# Side-chain variants of a nanobody against a bacterial nucleotidyltransferase domain protein

The target was a bacterial polymerase beta nucleotidyltransferase domain-containing protein.

Target sequence: MKADEVISRVADLCREHGAKKVILYGSRAKGTAGERSDIDIAVSGGADFDELLEKVEELPTLYSVDLLNMDTCRNDLLMEDIKQYGREI

Starting nanobody sequence: EVQLVESGGGVVQPGRSLRLSCAASGFTIRGYFMHWVRQAPGKGLEWIGWILSSEFIDYNPSLKSLVTISRDDSTNTLYLQMNSLRAEDTAIYYCARGNGSPIIGEFAYWGKGTLVTVSS

This is the structural model for those sequences.
């Protein structure tokens, strides 16, 4: 799968598992990503996060998909970065 | 059940390098802020750094030149690489699952620690 396909599949999984908001962040949201850059996705709104992580791990992809649970994140600098540069998907 | 088990500690000579491991079970480390913390004899806890992903890593500025945090998602294992060790690096080293804050009191799960002794 190409990166855009993986991002779309992950977003669908997030919503299926209770995420009310799904945000692409990191280098891909900023436009600085290389072809093999990680796919960084943040979720909020009560997702079943550990189950979601397991389902994302099962996706047939070579991309590293990193999920962040915004409901529990206490890193102010990262949350500000997501607010400023994140792209809701 | 969340468990964290550190290993790789021991006695090393000054100037040498050492890699510590933290085996995690009961959760997927890729989804969490994973921290390293140390406690030197007679001292308080000192935060070393955290990793969320290859793009999101942060370190205690006083230790940044000496340490590298990495992980292996296929083995669910966190690593701490330490270089140019000094006697002052003697400590019990802990891994912990946190929430992205460097405030040590906010970490929910801790390993038992592994002792590193830097001695001639």
């Amino acid at each position: 799968m190409k990166a855009d396909e993986v991002i779309s599949r992950v977003a669908d999984l997030c919503r299926e598992h209770g995420a009310k908001k799904v945000i692409l962040y990191g280098s891909r949201a900023k436009g600085t990503a290389g072809e093999r850059s990680d796919i960084d996705i943040a979720v909020s709104g009560g997702a079943d996060f550990d189950e979601l992580l397991e389902k994302v791990e099962e996706l047939p992809t070579l991309y590293s998909v990193d999920l962040l649970n915004m409901d529990t994140c206490r890193n102010d600098l990262l949350m500000e970065d997501i607010k400023q540069y994140g792209r809701e998907i | 059940e969340v468990q964290l088990v550190e290993s790789g500690g021991g006695v090393v000579q000054p100037g040498r390098s050492l890699r510590l491991s933290c085996a995690a079970s009961g959760f997927t480390i890729r989804g969490y802020f994973m921290h390293w913390v140390r406690q030197a004899p007679g001292k308080g806890l000192e935060w070393i750094g955290w990793i969320l992903s290859s793009e999101f890593i942060d370190y205690n500025p006083s230790l940044k030149s000496l340490v590298t945090i990495s992980r292996d998602d296929s083995t669910n294992t966190l690593y701490l690489q330490m270089n140019s060790l000094r006697a002052e690096d003697t400590a019990i080293y802990y891994c912990a699952r946190g929430n992205g804050s460097p405030i040590i009191g906010e970490f929910a799960y801790w390993g038992k620690g592994t002792l590193v002794t830097v001695s001639s």

All structures and binding outcomes described here were predicted by computation, and none was measured.

## Contacts across the three binding loops

The first step was S54R in CDR2 (residues are numbered sequentially along each chain), where the binder's Ser54 had formed a hydrogen bond with the target's Asp38. The predicted verdict was strongly beneficial, and the variant became the baseline, the design on which further swaps were made and judged. Arg54 lay against Asp38 in a salt bridge, and this charge pairing probably outweighed the packing lost elsewhere, between the binder's Phe33 and Phe56 and the target's Leu78 and Gly26, respectively.

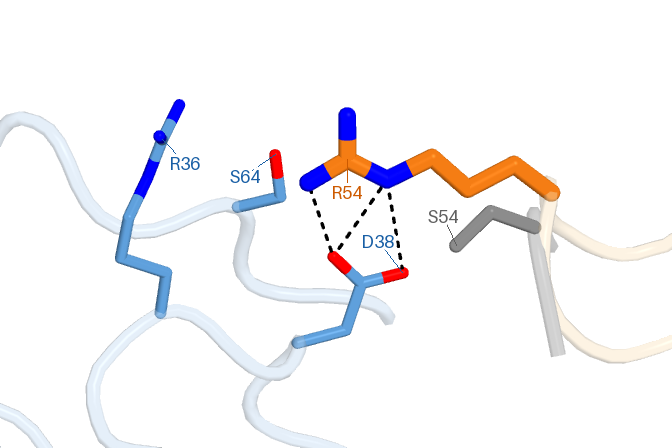
S54R beside the target's Arg36, Asp38 and Ser64, with the old side chain in gray, the new one in orange and target residues in blue. These views use one predicted model apiece and draw its polar contacts as dashes; some don't hold up in repeat predictions, and the text doesn't count them.

The next swap, I103D, replaced a CDR3 isoleucine that had no lasting contact with the target. According to the model, it likely had no effect on binding, and the baseline was kept. Although the binder's Phe33 regained its contact with the target's Leu78, Asp103 found no steady partner, which may explain why the added charge mattered so little.

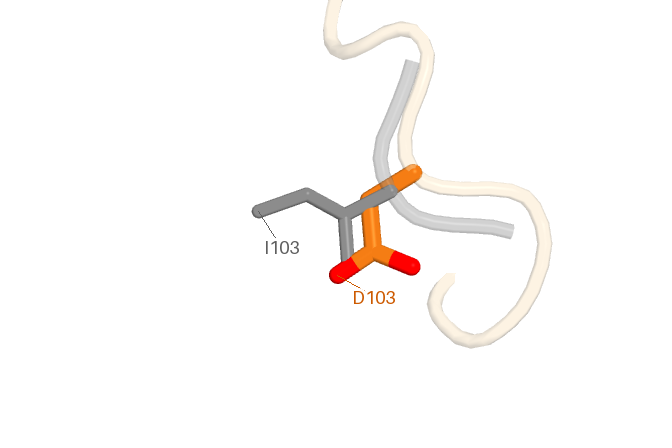
I103D, with no target residue near enough to be drawn.

R30H and F33T were made together in CDR1. Arg30 had formed a hydrogen bond to the backbone of the target's Val65 and a salt bridge with Asp66, while Phe33 had rested on the target's Leu68, Cys73 and Asn75. In short, the prediction was much worse, and the pair was dropped. The variant could not be placed reliably on the target. Both replacements were shorter and might have fallen short of the old partners, but their effects could not be separated.

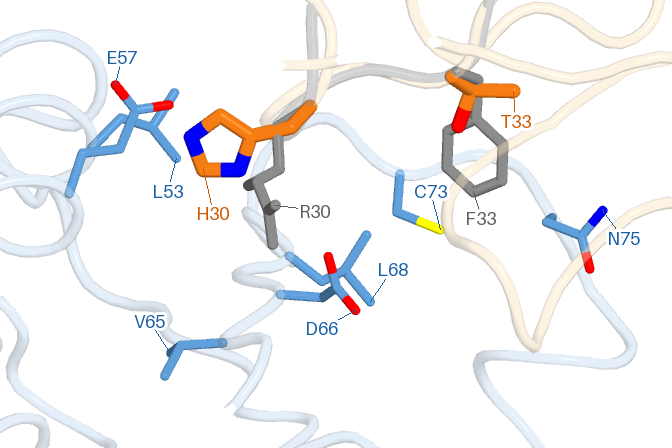
R30H and F33T laid onto the baseline pose, with the target's Leu53, Glu57, Val65, Asp66, Leu68, Cys73 and Asn75.

In CDR2, F56K replaced a phenylalanine that had leaned on the target's Tyr25 and Leu78. Owing to this swap, the modelled complex strengthened, and Lys56 joined the baseline. The lysine kept both contacts and added a salt bridge with the target's Asp40, although the binder's Leu52 and Ser53 lost their packing. Its hydrocarbon stem apparently stood in for the ring while its charged tip reached the acid.

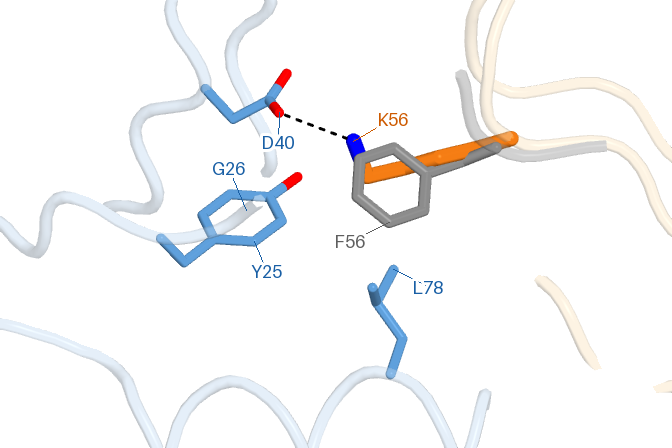
F56K among the target's Tyr25, Gly26, Asp40 and Leu78.

F33Y added a hydroxyl to the CDR1 ring that sat against the target's Leu68, Cys73, Asn75 and Leu78. The binder's predicted hold became far looser, so phenylalanine stayed. No dependable binding geometry emerged, but one plausible reading is that the site offered a hydroxyl neither room nor a hydrogen-bond partner.

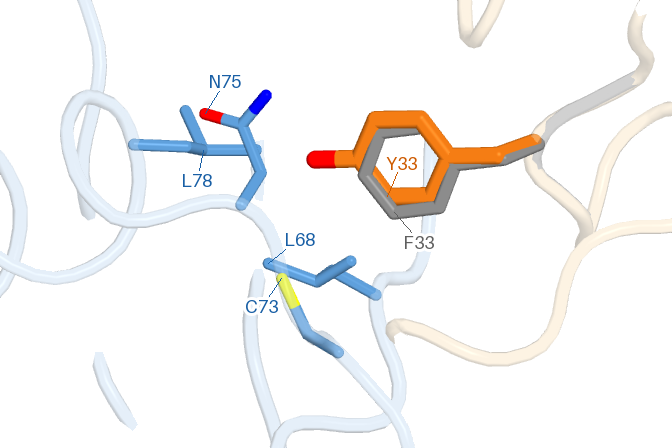
F33Y superimposed on the baseline pose, with the target's Leu68, Cys73, Asn75 and Leu78.

## CDR3 and the target loop around Arg74

A108Q changed a CDR3 alanine that made no persistent contact with the target. Predicted affinity was maintained, and the swap was not carried forward. Gln108 did not engage the target either, suggesting that the position lay outside the binding surface.

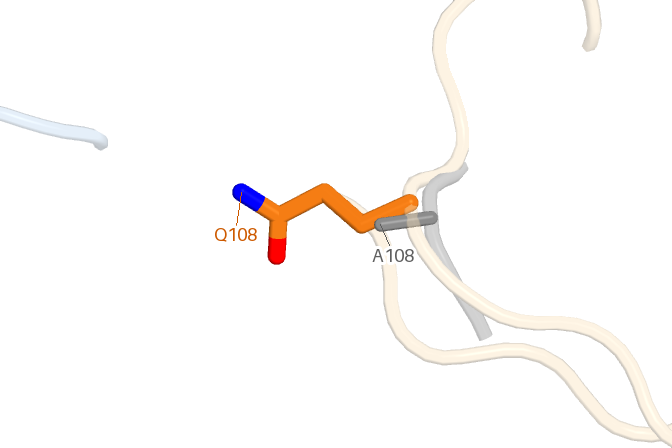
A108Q, with no target residue within drawing distance.

The following step combined F33M, at the CDR1 ring on the target's Leu68, Cys73, Asn75 and Leu78, with G100Y, at a CDR3 glycine whose backbone was hydrogen-bonded to the target's Asn75. The computed verdict was severely detrimental, and neither swap was kept. The model settled on no trustworthy arrangement. Loss of the flat ring, crowding at the former glycine, or both could have been responsible.

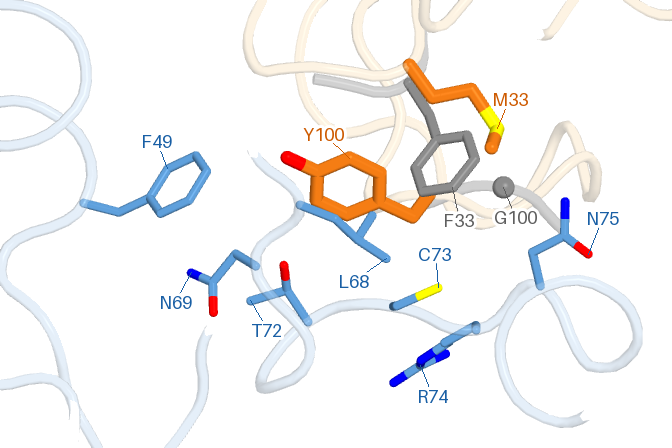
F33M and G100Y near the target's Phe49, Leu68, Asn69 and Thr72 to Asn75.

N99I altered a CDR3 asparagine that lay against the target's Arg74 and shared a backbone-to-backbone hydrogen bond with it. The model indicated that this likely diminished binding, and Asn99 was retained. Ile99 preserved both interactions, and the binder's Glu55 gained contact with the target's Asp38, so the contacts did not explain the decline.

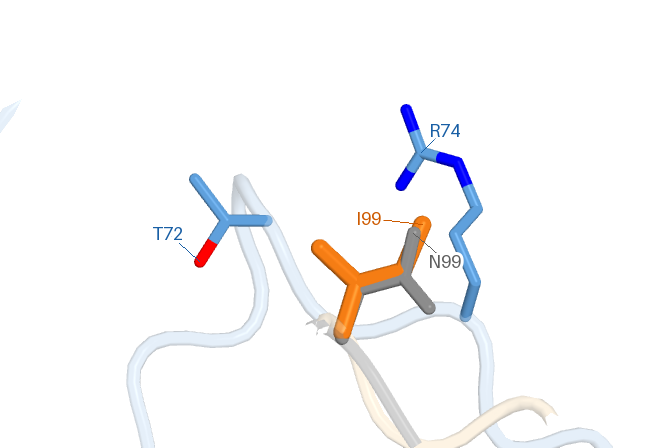
N99I beside the target's Thr72 and Arg74.

G100Q and S101A changed neighbouring CDR3 residues, the glycine bonded through its backbone to the target's Asn75 and a serine that only grazed Arg74. Put briefly, predicted binding was far worse, and the baseline stood. No reliable pose was obtained. Glycine permits backbone shapes and close approaches that other residues resist, which made Gln100 a suspect, although Ala101 could not be cleared.

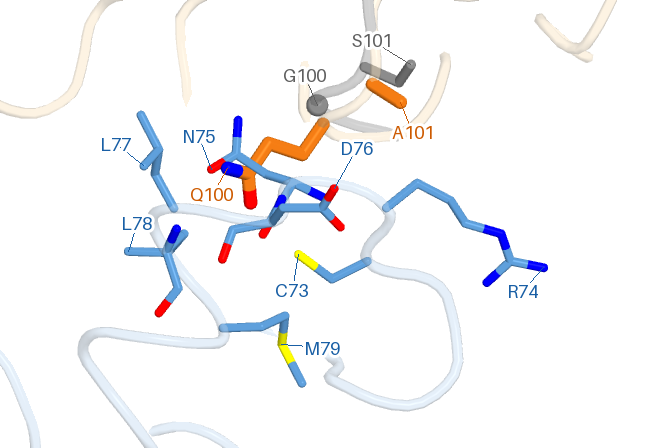
G100Q and S101A laid onto the baseline pose, with target residues Cys73 to Met79.

S101G was then paired with I103D, replacing the serine at the edge of the target's Arg74 and the isoleucine that lacked a steady partner. With these swaps the predicted complex grew stronger, and both entered the baseline. Gly101 only brushed the target's Arg74 and Asn75, and Asp103 remained unengaged, while the binder's Ser53 and Glu55 gained packing against the target's Asp66 and Asp38, respectively. Since I103D alone had been neutral on an earlier baseline, the glycine was the likelier contributor, perhaps by letting the loop settle more easily.

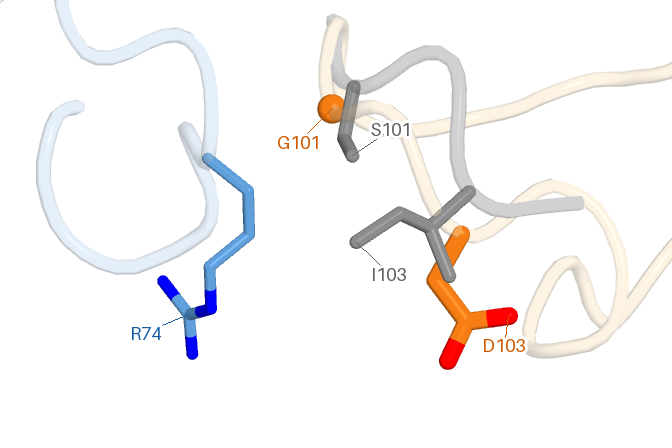
S101G and I103D, with the target's Arg74.

## The acidic patch, the helical face and the Arg74 loop

E55N removed a CDR2 carboxylate that touched the target's Asp38 and lay close to the like charges of both Asp38 and Asp40. The expected hold was neither tighter nor looser, so Glu55 remained. Asn55 formed a hydrogen bond with Asp38, and the contacts left unclear why trading apparent repulsion for this bond brought no gain.

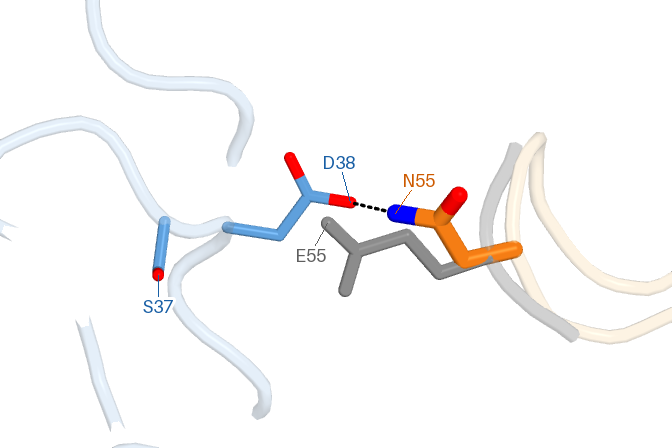
E55N next to the target's Ser37 and Asp38.

N99E and P102W were introduced together in CDR3, where Asn99 had held the target's Arg74 through packing and a backbone hydrogen bond, and Pro102 had scarcely reached it. Computed affinity worsened sharply, and the pair was discarded. Without a credible pose, neither swap could be singled out, although placing an acid near Arg74 evidently did not guarantee a benefit.

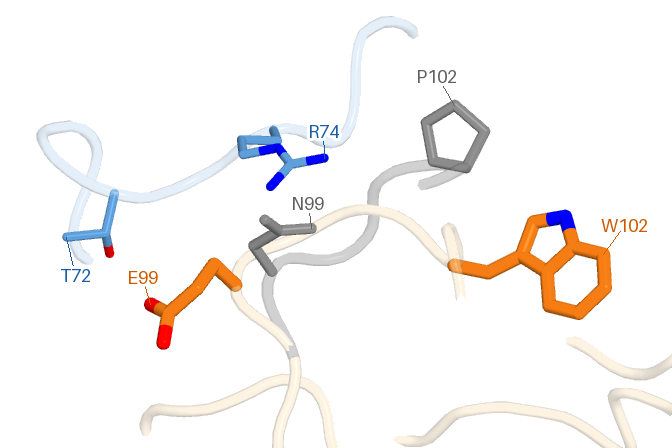
N99E and P102W near the target's Thr72 and Arg74.

In CDR1, G31E replaced a glycine in faint contact with the target's Phe49, Leu53 and Leu67. The swap was predicted to be highly detrimental and was not adopted. The variant had no well-defined placement, possibly because a long, charged side chain could not be accommodated against this hydrophobic surface.

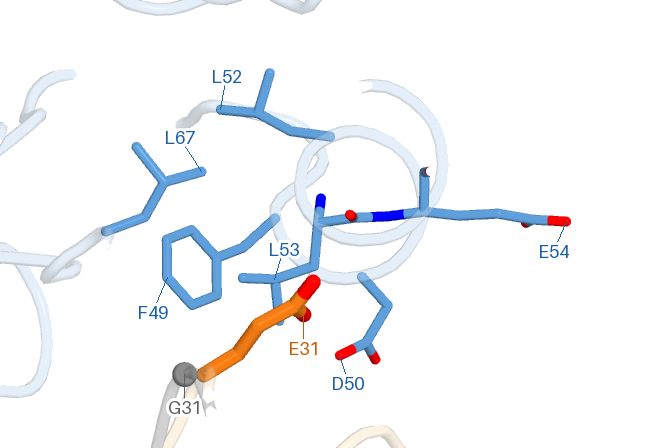
G31E superimposed on the baseline pose, with the target's Phe49, Asp50, Leu52, Leu53, Glu54 and Leu67.

K56H exchanged the CDR2 lysine that lay on the target's Tyr25 and Leu78 and paired with Asp40. By the model's account, binding was likely unchanged, and lysine was kept. His56 retained the Tyr25 contact and hydrogen-bonded to Asp40. Elsewhere, the binder's Arg30 regained a salt bridge with the target's Asp66, and its Glu55 bonded to the backbone of the target's Asp38. These polar interactions may together have replaced what lysine supplied.

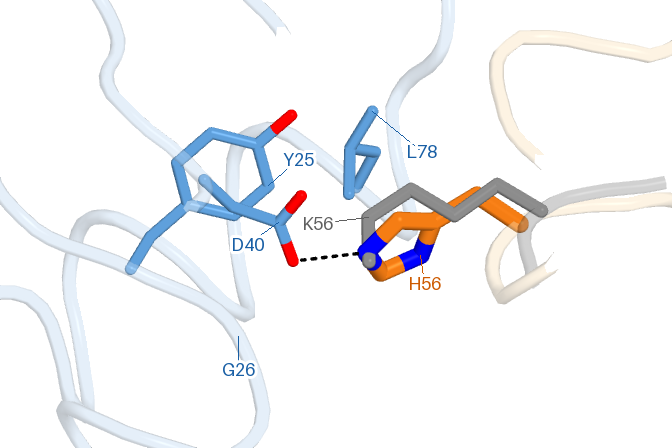
K56H among the target's Tyr25, Gly26, Asp40 and Leu78.

K56Y replaced the same lysine, this time alongside G101S, which restored serine where glycine had skimmed the target's Arg74 and Asn75. In a word, the prediction was worse, and the baseline was unchanged. Tyr56 rested on the target's Tyr25 and Leu78 without a link to Asp40, Ser101 grazed only Arg74, and the binder's Arg30 again paired with the target's Asp66. Either swap could have contributed, since each removed a feature of an earlier gain.

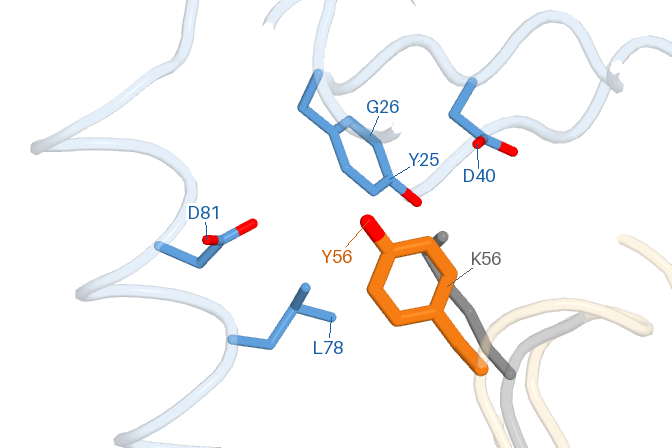
K56Y with the target's Tyr25, Gly26, Asp40, Leu78 and Asp81.

K56N, made alone, put a short amide in place of the lysine spanning the target's Tyr25, Leu78 and Asp40. As a result the modelled complex weakened, and Lys56 stayed. Asn56 kept only a marginal contact with Leu78, although the binder's Arg30 once more bridged to the target's Asp66. Asparagine was presumably too short to pack well or reach the acid.

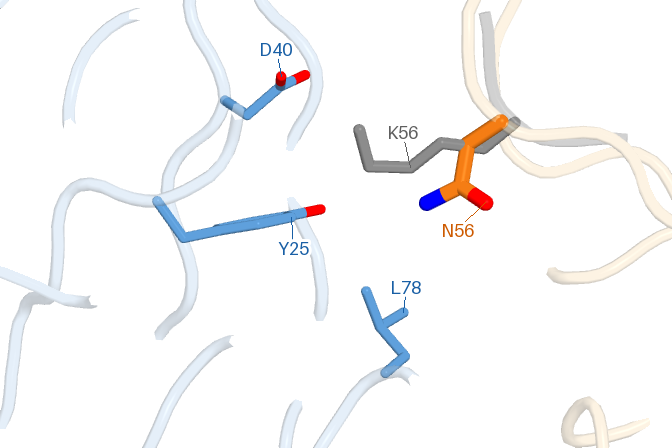
K56N near the target's Tyr25, Asp40 and Leu78.

## Positions around the rim

T28S in CDR1 was combined with G100D in CDR3. Thr28 had lightly touched the target's Leu53 and Glu57, and the Gly100 backbone had bonded to the target's Asn75. The computed hold was much looser, and both swaps were set aside. As with the other replacements of Gly100, no reliable pose emerged. The recurrence pointed to a need for glycine, but each of those variants carried a second swap.

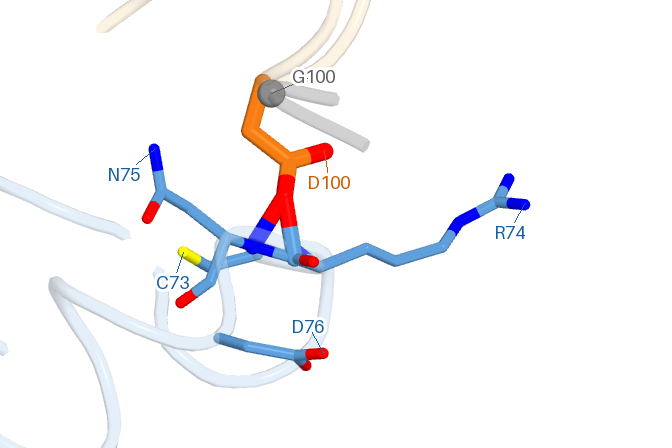
G100D beside the target's Cys73, Arg74, Asn75 and Asp76.

R54N revisited the CDR2 arginine, which in this baseline made only glancing contact with the target's Asp38 and Ser64. Predicted affinity worsened, so Arg54 was retained. Asn54 had no stable contact with the target. Arginine's advantage over both serine and asparagine may have reflected its reach and its attraction to the acidic patch, even without a persistent salt bridge.

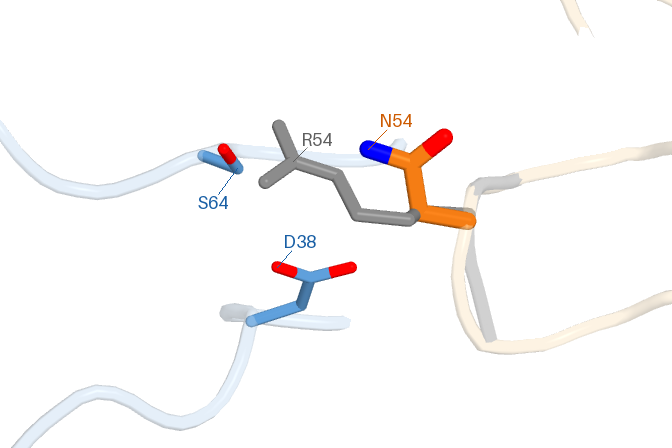
R54N with the target's Asp38 and Ser64.

G101T and P102T replaced two CDR3 residues that each just reached the target's Arg74. The modelled verdict was detrimental, and the pair was not kept. Thr101 packed against Arg74, whereas Thr102 made no lasting contact. Replacing a flexible glycine and a rigid proline together may have disturbed the loop's preferred shape by more than the new packing repaid.

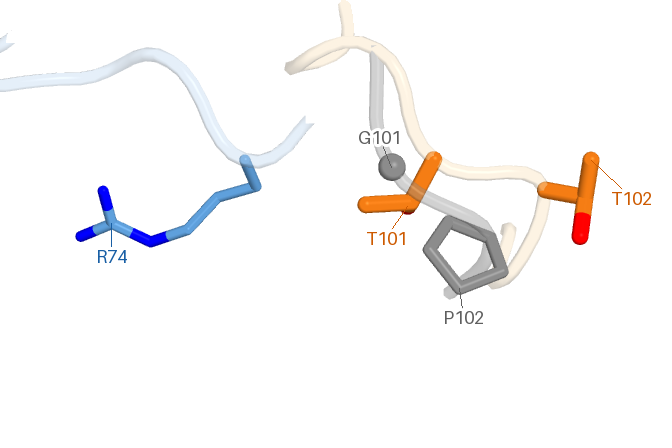
G101T and P102T beside the target's Arg74.

## The interface as a whole

The best design of the series carried S54R, F56K, S101G and I103D. It was predicted to bind far better than the starting nanobody, and its interface was modelled with confidence.

Final sequence: EVQLVESGGGVVQPGRSLRLSCAASGFTIRGYFMHWVRQAPGKGLEWIGWILSREKIDYNPSLKSLVTISRDDSTNTLYLQMNSLRAEDTAIYYCARGNGGPDIGEFAYWGKGTLVTVSS

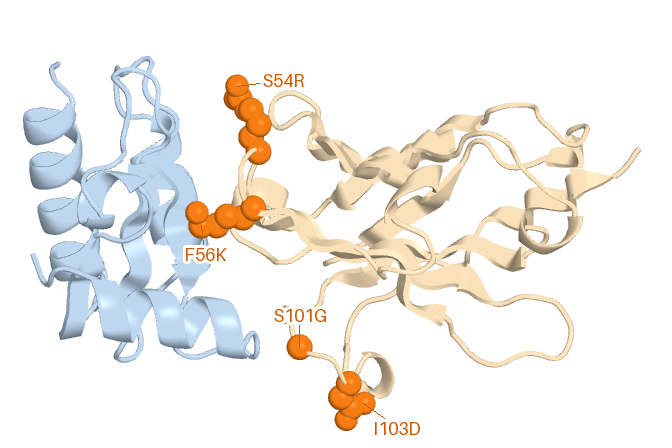
The whole final complex, with the target in pale blue, the binder in pale orange and the side chains that differ from the start as orange spheres.

The predictions favored long, positively charged CDR2 side chains facing the target's Asp38 and Asp40. Arginine was preferred at binder position 54, while position 56 did best when it combined packing on the target's Tyr25 with a polar link to Asp40, as lysine and histidine both did. In CDR1, they favored phenylalanine at 33, against the target's Leu68, Cys73, Asn75 and Leu78, and glycine at 31. The binder's Arg30 and Tyr32 supplied hydrogen bonds to the target's Val65 backbone and Asp50, and its Leu52 and Ser53 added packing, although none of these was varied alone.

In CDR3, the predictions favored Asn99, Gly100 and Gly101 along the target's Arg74 and Asn75, where the hydrogen bonds came from the binder's backbone, though the evidence for both glycines rested on paired swaps. Positions 55, 103 and 108 tolerated the replacements tried. The changes to avoid, on these predictions, were tyrosine at 33, glutamate at 31, asparagine at 54 or 56, isoleucine at 99 and, probably, added bulk at 100.